# Swapping residues in a minibinder against a Halomonas transporter

The target was a transporter from Halomonas, or possibly one domain of it: MLLATLVGSVLPLSAQAAELEVSDARVRVLPGDTPAAGYFQLDNNGARAVVLVGADSQAFGRVELHRSMSHEGMASMQAVDQIEVAAGGSIEFAPQGYHLMLMQPAGDIAVGDPVEITLRFEQRESLSVEFEAVPPTYL

The starting minibinder was: SEEEEEEEEAYRLLRELLWALNEAIDNAAYAIRENKDDDDDDEAEEYEAILEIIIRLYKMVYKRMQAVRQ

Folding the sequences together gives this model.
Amino acid sequence: MLLATLVGSVLPLSAQAAELEVSDARVRVLPGDTPAAGYFQLDNNGARAVVLVGADSQAFGRVELHRSMSHEGMASMQAVDQIEVAAGGSIEFAPQGYHLMLMQPAGDIAVGDPVEITLRFEQRESLSVEFEAVPPTYL
Amino acid sequence: SEEEEEEEEAYRLLRELLWALNEAIDNAAYAIRENKDDDDDDEAEEYEAILEIIIRLYKMVYKRMQAVRQ
């Protein structure tokens, strides 16, 4: 008779960072019932590229992805349909770059208010993020 | 129809103007911060006045966009 009893438990030692991490999430707000602008950083810590295809918020009737560039030949502002974030890469939504245009506000948003925005991706689950409403000079 | 085409063109132009004004808001805000960081309070105060004007234009353009698309 026979075999030592195997102790087969392996304890996972740490929680991994989330595959997609959002940081520095801010909504630039203005007084009144006017469109706002959303900014954040998205880190893709996963092994595969992800494709951001849109965003939604109960606070706004319409959210658009925009890119502003000062590039050879044209200074232009363009809506974009999607943004690819490579595996191990990052994308920054910041002034002079990408931003969310948050159109048709449902009401006034005060500085300091939380604003929930859900980021939609191609072929994966959406990511809900709490943005902080900030004045223009905070950026 | 010709009227519908004119409304779509007007909306498109207003939307492009709104986007440009959004960038101007961010640029003016950046200039305010940069001048305050450099202790150039008089210059920062000038950009604050400019920012206020840009925000007023932004609100006007957005209101016009809503009127065209009602």
């Amino acid at each position: 008779m026979l075999l030592a009893t195997l102790v087969g438990s392996v304890l996972p030692l740490s929680a991994q960072a989330a595959e997609l991490e959002v940081s520095d999430a801010r909504v630039r707000v203005l007084p009144g019932d006017t469109p706002a602008a959303g900014y954040f950083q998205l880190d893709n810590n996963g092994a595969r590229a992800v494709v951001l295809v849109g965003a939604d918020s109960q606070a706004f009737g319409r959210v658009e992805l925009h890119r502003s560039m000062s590039h050879e030949g044209m200074a232009s502002m363009q809506a974009v349909d999607q943004i690819e974030v490579a595996a191990g890469g990052s994308i920054e939504f910041a002034p002079q770059g990408y931003h969310l245009m948050l159109m048709q506000p449902a009401g006034d948003i005060a500085v300091g208010d939380p604003v929930e925005i859900t980021l939609r991706f191609e072929q994966r689950e959406s990511l809900s993020v709490e943005f902080e409403a900030v004045p223009p000079t905070y950026l | 129809s010709e009227e519908e085409e004119e409304e779509e063109e007007a909306y498109r132009l207003l939307r492009e103007l709104l986007w440009a004004l959004n960038e101007a808001i961010d640029n003016a805000a950046y200039a305010i911060r940069e001048n305050k960081d450099d202790d150039d309070d008089d210059e920062a105060e000038e950009y604050e006045a400019i920012l206020e004007i840009i925000i007023r234009l932004y609100k006007m353009v957005y209101k016009r966009m809503q009127a065209v698309r009602q």

All structures and binding outcomes described here were predicted by computation, and none was measured.

## W19G, E23S and R69E

In the binder's first helix, W19 packed against target H66 and M77, while E23 grazed target S68 and M77. R69, in its second helix, had no steady partner. Once the three swaps were made, the predicted interaction strengthened, and this candidate became the baseline, the design on which further swaps were built.

S23 hydrogen-bonded to target S68, and E69 formed a salt bridge with target R62. These polar pairings may have outweighed the lost tryptophan packing, although no swap was tested alone.

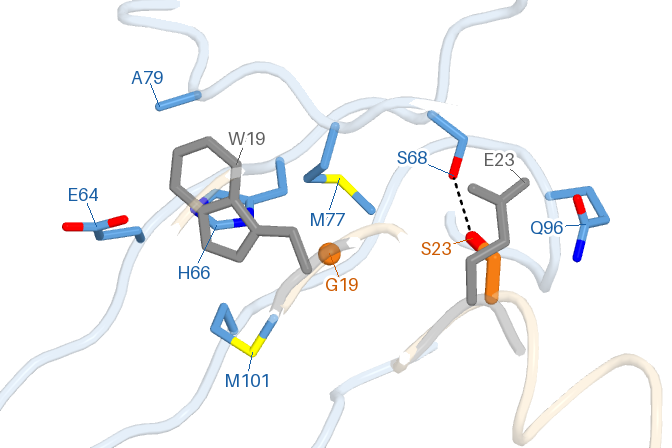
W19G and E23S near target H66, S68 and M77, with old side chains gray, new ones orange and target residues blue. These views use one predicted model apiece and draw its polar contacts as dashes; the description keeps to bonds found in a majority of the models.

## N27A, A29G, Y30I and I32V

Binder N27 hydrogen-bonded to target Q96, A29 and I32 rested on target T137, and Y30 had no lasting contact. Of the baseline and this candidate, neither was predicted to bind better, so the baseline stayed.

A27 lost the hydrogen bond and G29 most of its packing, but V32 still reached target T137 and I30 met target P95. Gains and losses may have cancelled.

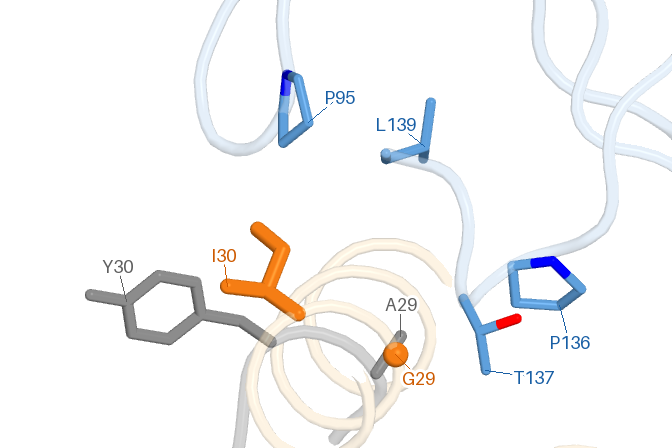
A29G and Y30I near target P95, P136 and T137.

## I25D, D26Q, K59L and Y62M

Binder I25 packed against target R28 and P136, and D26 formed a salt bridge with that arginine. K59 and Y62 hydrogen-bonded to the target backbone at P31 and Q104, respectively. Predicted binding by this candidate trailed the baseline's by a wide margin.

No reliable complex emerged. Putting a charge at a packing site while removing a salt bridge and other polar groups was plausibly costly.

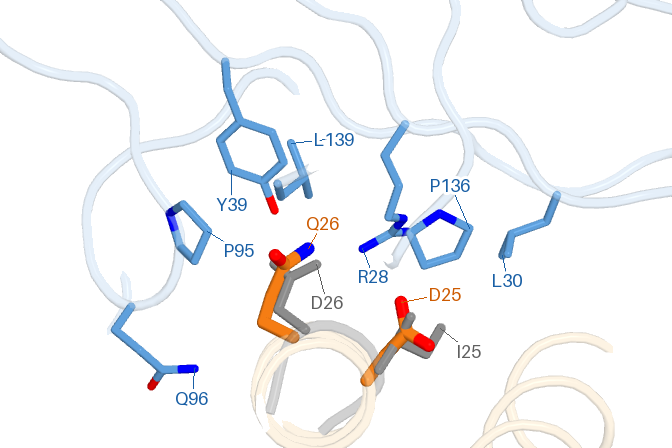
D26Q and I25D, overlaid on the baseline's pose, near target R28, Y39 and P136.

## R15K, D26P, K59P and Y62F

Binder R15 and D26 formed salt bridges with target E64 and R28, respectively. K59 lay against target T34, and Y62 against target P35 and M103. In silico, these swaps lowered affinity sharply.

The binder shifted and lost both salt bridges, although F62 still packed. Proline lacks the backbone hydrogen that a helix needs for bonding, so one in each helix probably distorted the scaffold.

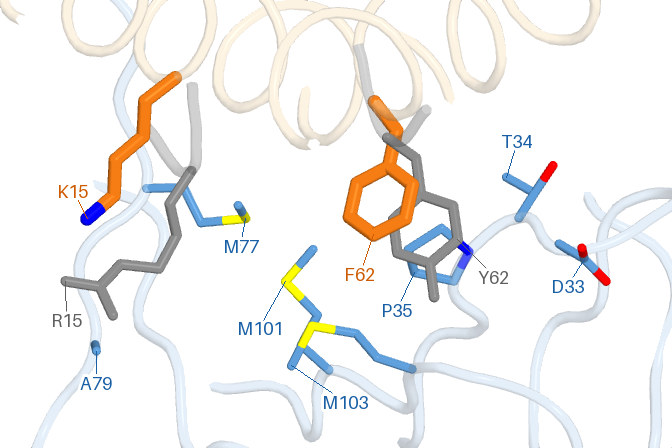
Y62F and R15K near target P35, M77 and M103.

## A20Q, N27S, Y30I and Y58F

Binder A20 grazed target A75 and M77, N27 bonded to target Q96, and Y30 lacked a partner. Y58, in the second helix, rested on target L30 and P35. For these swaps, the predicted binding verdict was favorable, and all four entered the baseline.

F58 extended its packing to target T34 and M101, I30 met target P95, and S27 kept the hydrogen bond. Q20 remained peripheral. Removing the tyrosine hydroxyl may have helped the ring settle into a largely nonpolar patch.

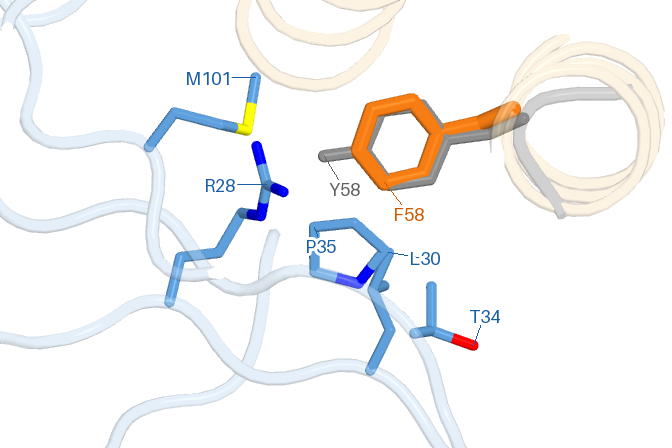
Y58F near target L30, T34, P35 and M101.

## R15H, N22S and F58I

Binder R15 paired with target E64, N22 hydrogen-bonded to target R28, Y39 and H99, and F58 covered the patch around target P35. Once these swaps were made, the modelled interaction was severely undermined.

H15 traded the salt bridge for a hydrogen bond, S22 bonded only to target R28, and I58 packed only against target L30. Shorter side chains probably could not span the same partners.

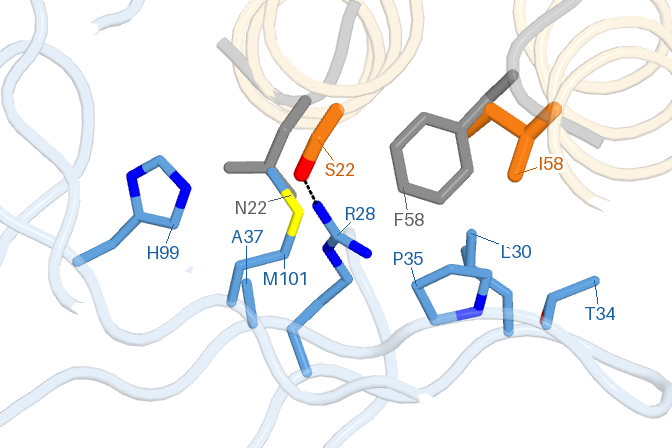
N22S and F58I near target R28, L30, H99 and M101.

## R15F, L18F, D26E and K59H

Binder R15 paired with target E64 but sat close to the like charge of target R62. L18 touched target M101, D26 paired with target R28, and K59 lay on target T34. Of the baseline and this candidate, the better predicted binder was the candidate, which became the new baseline.

F15 packed against target H66, M77 and Q78, and F18 against target P35, M77 and M101. E26 gave up the salt bridge but bonded to target Q96 as well as Y39. Target D33 gained a hydrogen bond from binder H59 and a salt bridge from binder K63. Relieved repulsion, broader packing and new polar bonds may all have contributed.

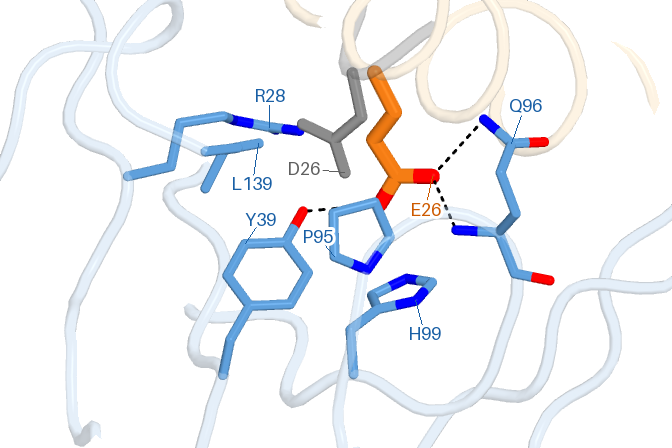
D26E near target R28, Y39, P95 and Q96.

## I25Q, A29N, F58V and K63H

Binder I25 rested on target R28, A29 on target T137, and F58 on the nonpolar patch, while K63 paired with target D33. In silico, the swaps greatly reduced affinity.

The candidate could not be placed with confidence. Making two packing residues polar while removing a large ring probably left too little complementary surface.

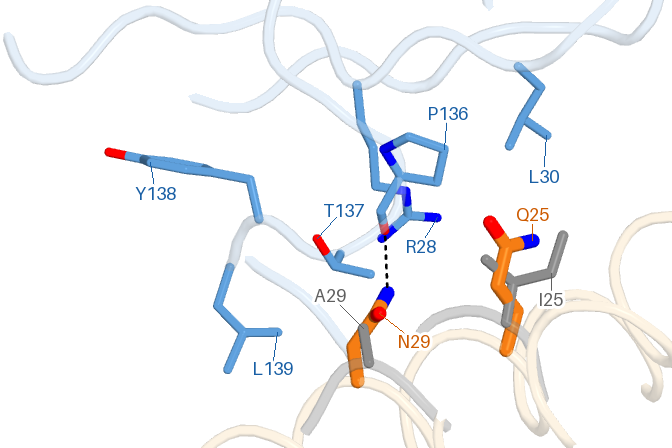
A29N and I25Q near target R28, P136 and T137.

## F18W, N22K and E26K

Binder F18 touched target P35, M77 and M101, N22 bonded to target R28, and E26 to target Y39 and Q96. The computed verdict on these swaps was strongly unfavorable.

The binding geometry was uncertain, but two lysines near the target's positively charged R28 could have repelled it.

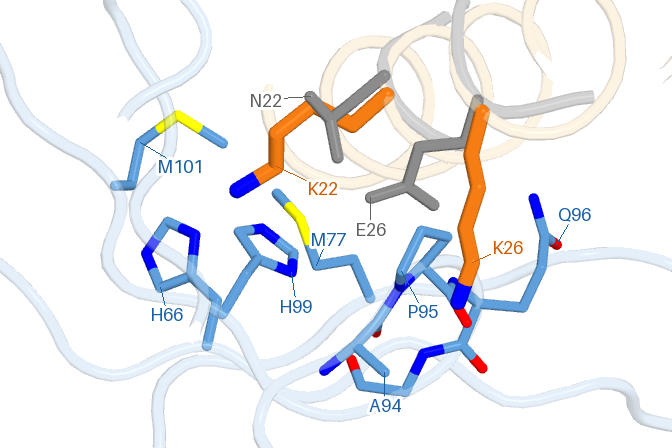
E26K and N22K, overlaid on the baseline's pose, near target Q96, H99 and M101.

## Y11P, G19W, L51Y and Y62L

Binder Y11, G19 and L51 only brushed the target, at R62, M77 and P136–T137, respectively, whereas Y62 packed against target P35 and M103. With these swaps made, the predicted interaction was greatly weakened.

No dependable arrangement was found. Proline may have disturbed the first helix, and leucine may have covered less than the ring. The starting design had accommodated W19, so its bulk was not a clear explanation.

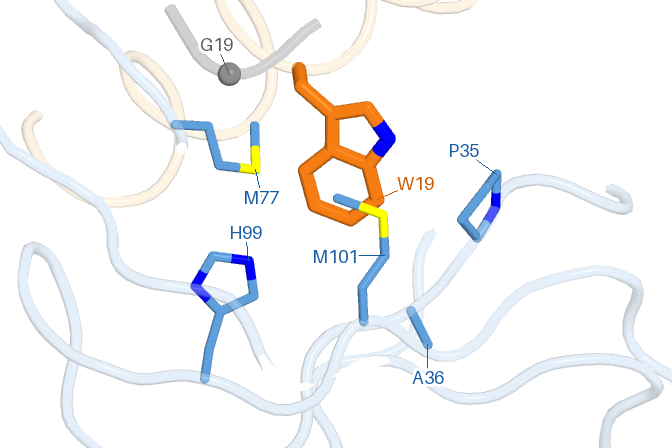
G19W near target M77, H99 and M101.

## E16R, F18L and S27K

Binder E16 had no steady contact, F18 lay against target P35, M77 and M101, and S27 bonded to target Q96. Neither this candidate nor the baseline emerged as the better predicted binder, and the baseline was kept.

R16 found no partner, L18 retained only target M77, and K27 packed against target Q96. Neither the ring at 18 nor the hydrogen bond at 27 appeared essential.

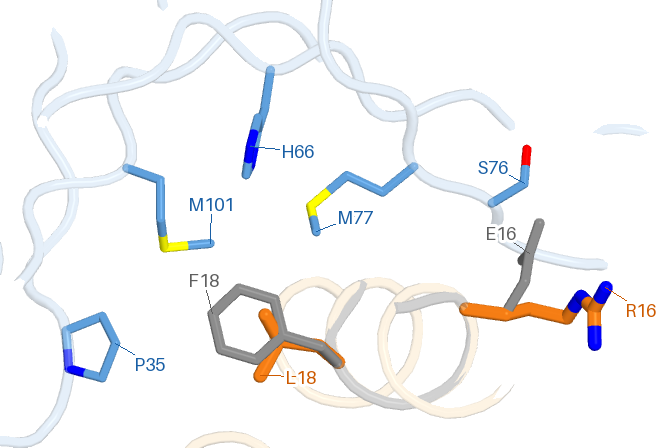
F18L and E16R near target P35, M77 and M101.

## Y11R, E16Q, E26Y and S27A

Binder Y11 and E16 made little or no contact. E26 and S27 both bonded to target Q96, and E26 also to target Y39. Predicted binding by this candidate resembled that of the baseline, which remained in place.

R11, Q16 and A27 had no steady partners, but Y26 packed against target P95, Q96 and L139. Its broad ring may have compensated for the lost hydrogen bonds.

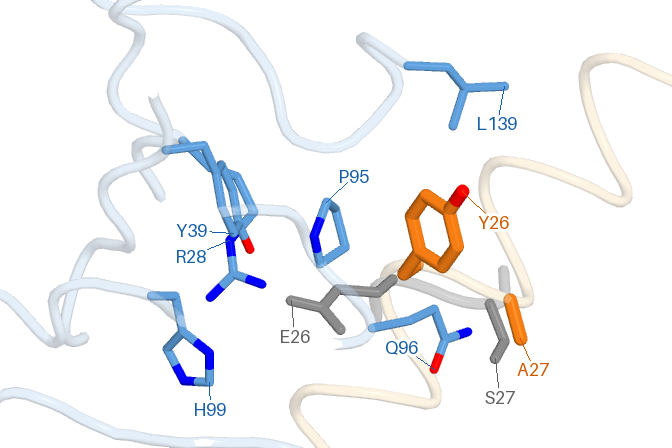
E26Y and S27A near target P95, Q96 and L139.

## N22D, E26L, L51H and Y62E

Binder N22 bonded to target R28, and E26 to target Y39 and Q96. L51 skimmed target P136 and T137, and Y62 rested on target P35 and M103. In silico, affinity fell steeply with these swaps.

There was no trustworthy complex to inspect. Leucine could not supply the glutamate's hydrogen bonds, and a charge at 62 probably suited its nonpolar neighbors poorly.

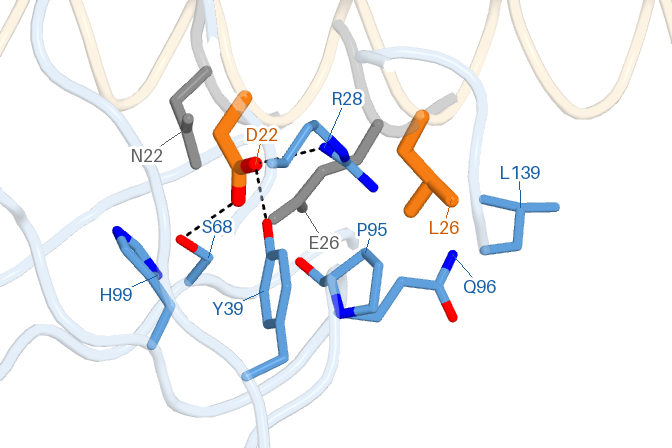
E26L and N22D near target R28, Y39 and Q96.

## F15V, A29Y, R33I and Q66R

Binder F15 covered target H66, M77 and Q78, and A29 touched target T137, while R33 and Q66 made only glancing contacts. For this candidate, the predicted binding verdict was heavily unfavorable.

V15, I33 and R66 had no steady contacts, Y29 met target R28, P136 and T137, and binder F58 lost target M101. The missing ring at 15 may have mattered, as may crowding at 29.

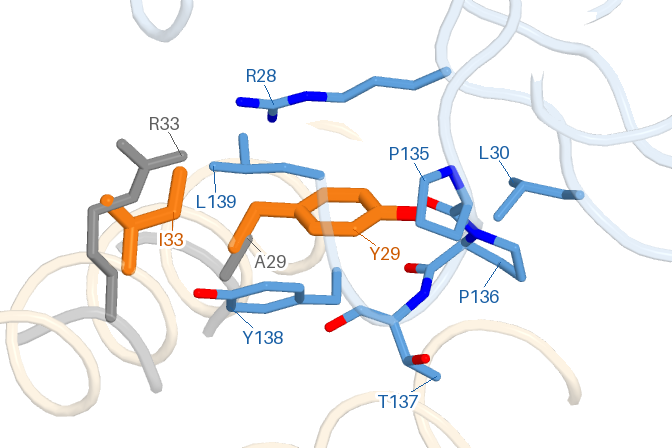
A29Y and R33I near target R28, P136, T137 and L139.

## G19W, N22S, I25F and R33W

Binder N22 and I25 both engaged target R28, while G19 grazed target M77 and R33 grazed target T137–L139. Once the swaps were made, the modelled interaction was badly undermined.

The binder's placement was unresolved. Three bulky rings, together with a shorter hydrogen-bonding group at 22, may have kept the first helix from seating.

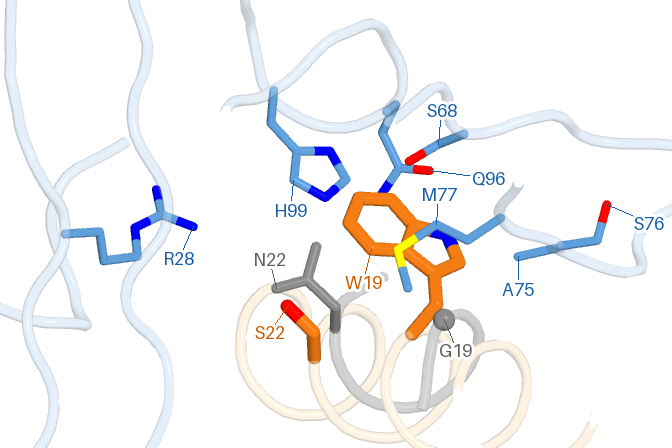
G19W and N22S near target R28, M77 and H99.

## E16K, S23W, E48Y and Y62F

Binder E16 and E48 had no lasting contacts, S23 now bonded to target Q96, and Y62 packed against target P35 and M103. Between candidate and baseline, the predictions favored neither, so the swaps were not carried forward.

W23 spread across target S68, M69, S70, A75 and Q96, Y48 reached target T137, and K16 stayed free. Added packing may have offset lost hydrogen bonds. F62 kept both partners, suggesting that the hydroxyl was dispensable.

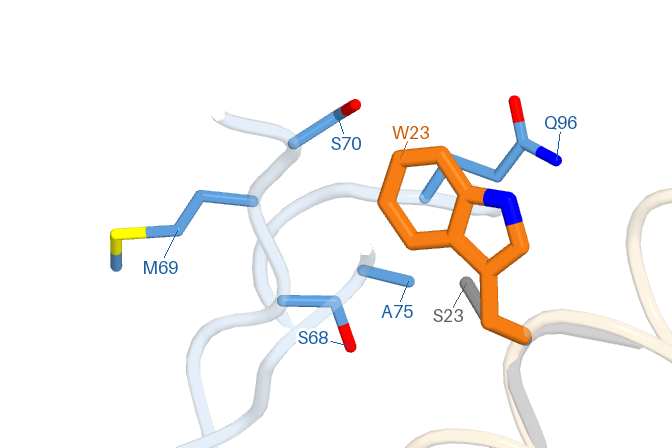
S23W near target S68, M69, S70, A75 and Q96.

## Y11V, E26S, R33M and F58T

Binder Y11 and R33 touched the target only lightly. E26 bonded to target Y39 and Q96, and F58 covered target L30, T34, P35 and M101. Computed binding by this candidate fell far behind the baseline's.

S26 kept only its packing against target P95, and T58 scarcely reached target T34. V11 had no partner, while M33 met target L139. Shrinking two well-connected side chains was the likely cost.

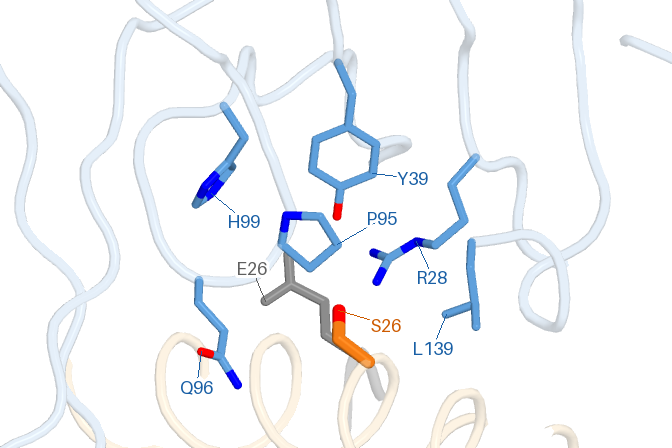
E26S near target Y39, P95 and Q96.

## E26R, Q66W and E69L

Binder E26 bonded to target Y39 and Q96, Q66 brushed target Q104, and E69 paired with target R62. In silico, these swaps lowered affinity drastically.

No convincing complex was obtained. R26 may have been repelled by target R28, and L69 could not maintain a salt bridge.

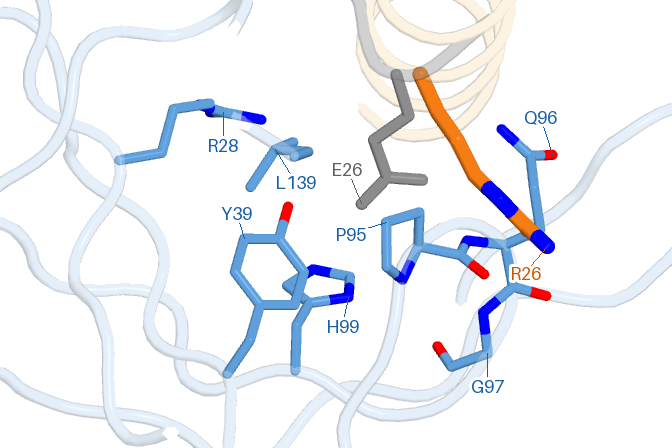
E26R, overlaid on the baseline's pose, near target R28, Y39 and Q96.

## What the target wanted from a binder

The best design combined W19G, E23S and R69E with A20Q, N27S, Y30I and Y58F, followed by R15F, L18F, D26E and K59H. It had a confidently modelled interface and was predicted to bind far better than the starting design.

Its sequence was: SEEEEEEEEAYRLLFELFGQLNSAIESAAIAIRENKDDDDDDEAEEYEAILEIIIRLFHMVYKRMQAVEQ

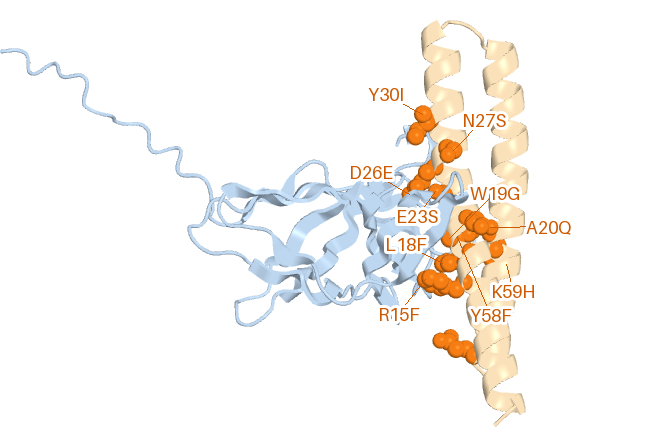
The final complex, with the target pale blue, the binder pale orange and side chains that differ from the start as orange spheres.

Because swaps always came in groups, the preferences at single positions were inferences. The predictions favored aromatic rings at binder positions 58 and 62, over the target surface formed by L30, P35, M101 and M103. They also favored phenylalanine at 15 and either phenylalanine or leucine at 18, both against target M77.

Along the middle of the first helix, they favored asparagine at 22 and isoleucine at 25 beside target R28, with small residues at 19 and 29. Binder position 26 could engage target Q96 through glutamate's hydrogen bonds or tyrosine's packing, and positions 16, 23 and 27 tolerated varied chemistry. On the second helix, the favored polar contacts were H59 and K63 with target D33, and E69 with target R62.

The features to avoid were those that accompanied large predicted losses: proline within the binder's helices, positive charge at 22 or 26, polar or aromatic replacements at 25, and loss of the ring at 58 or 62.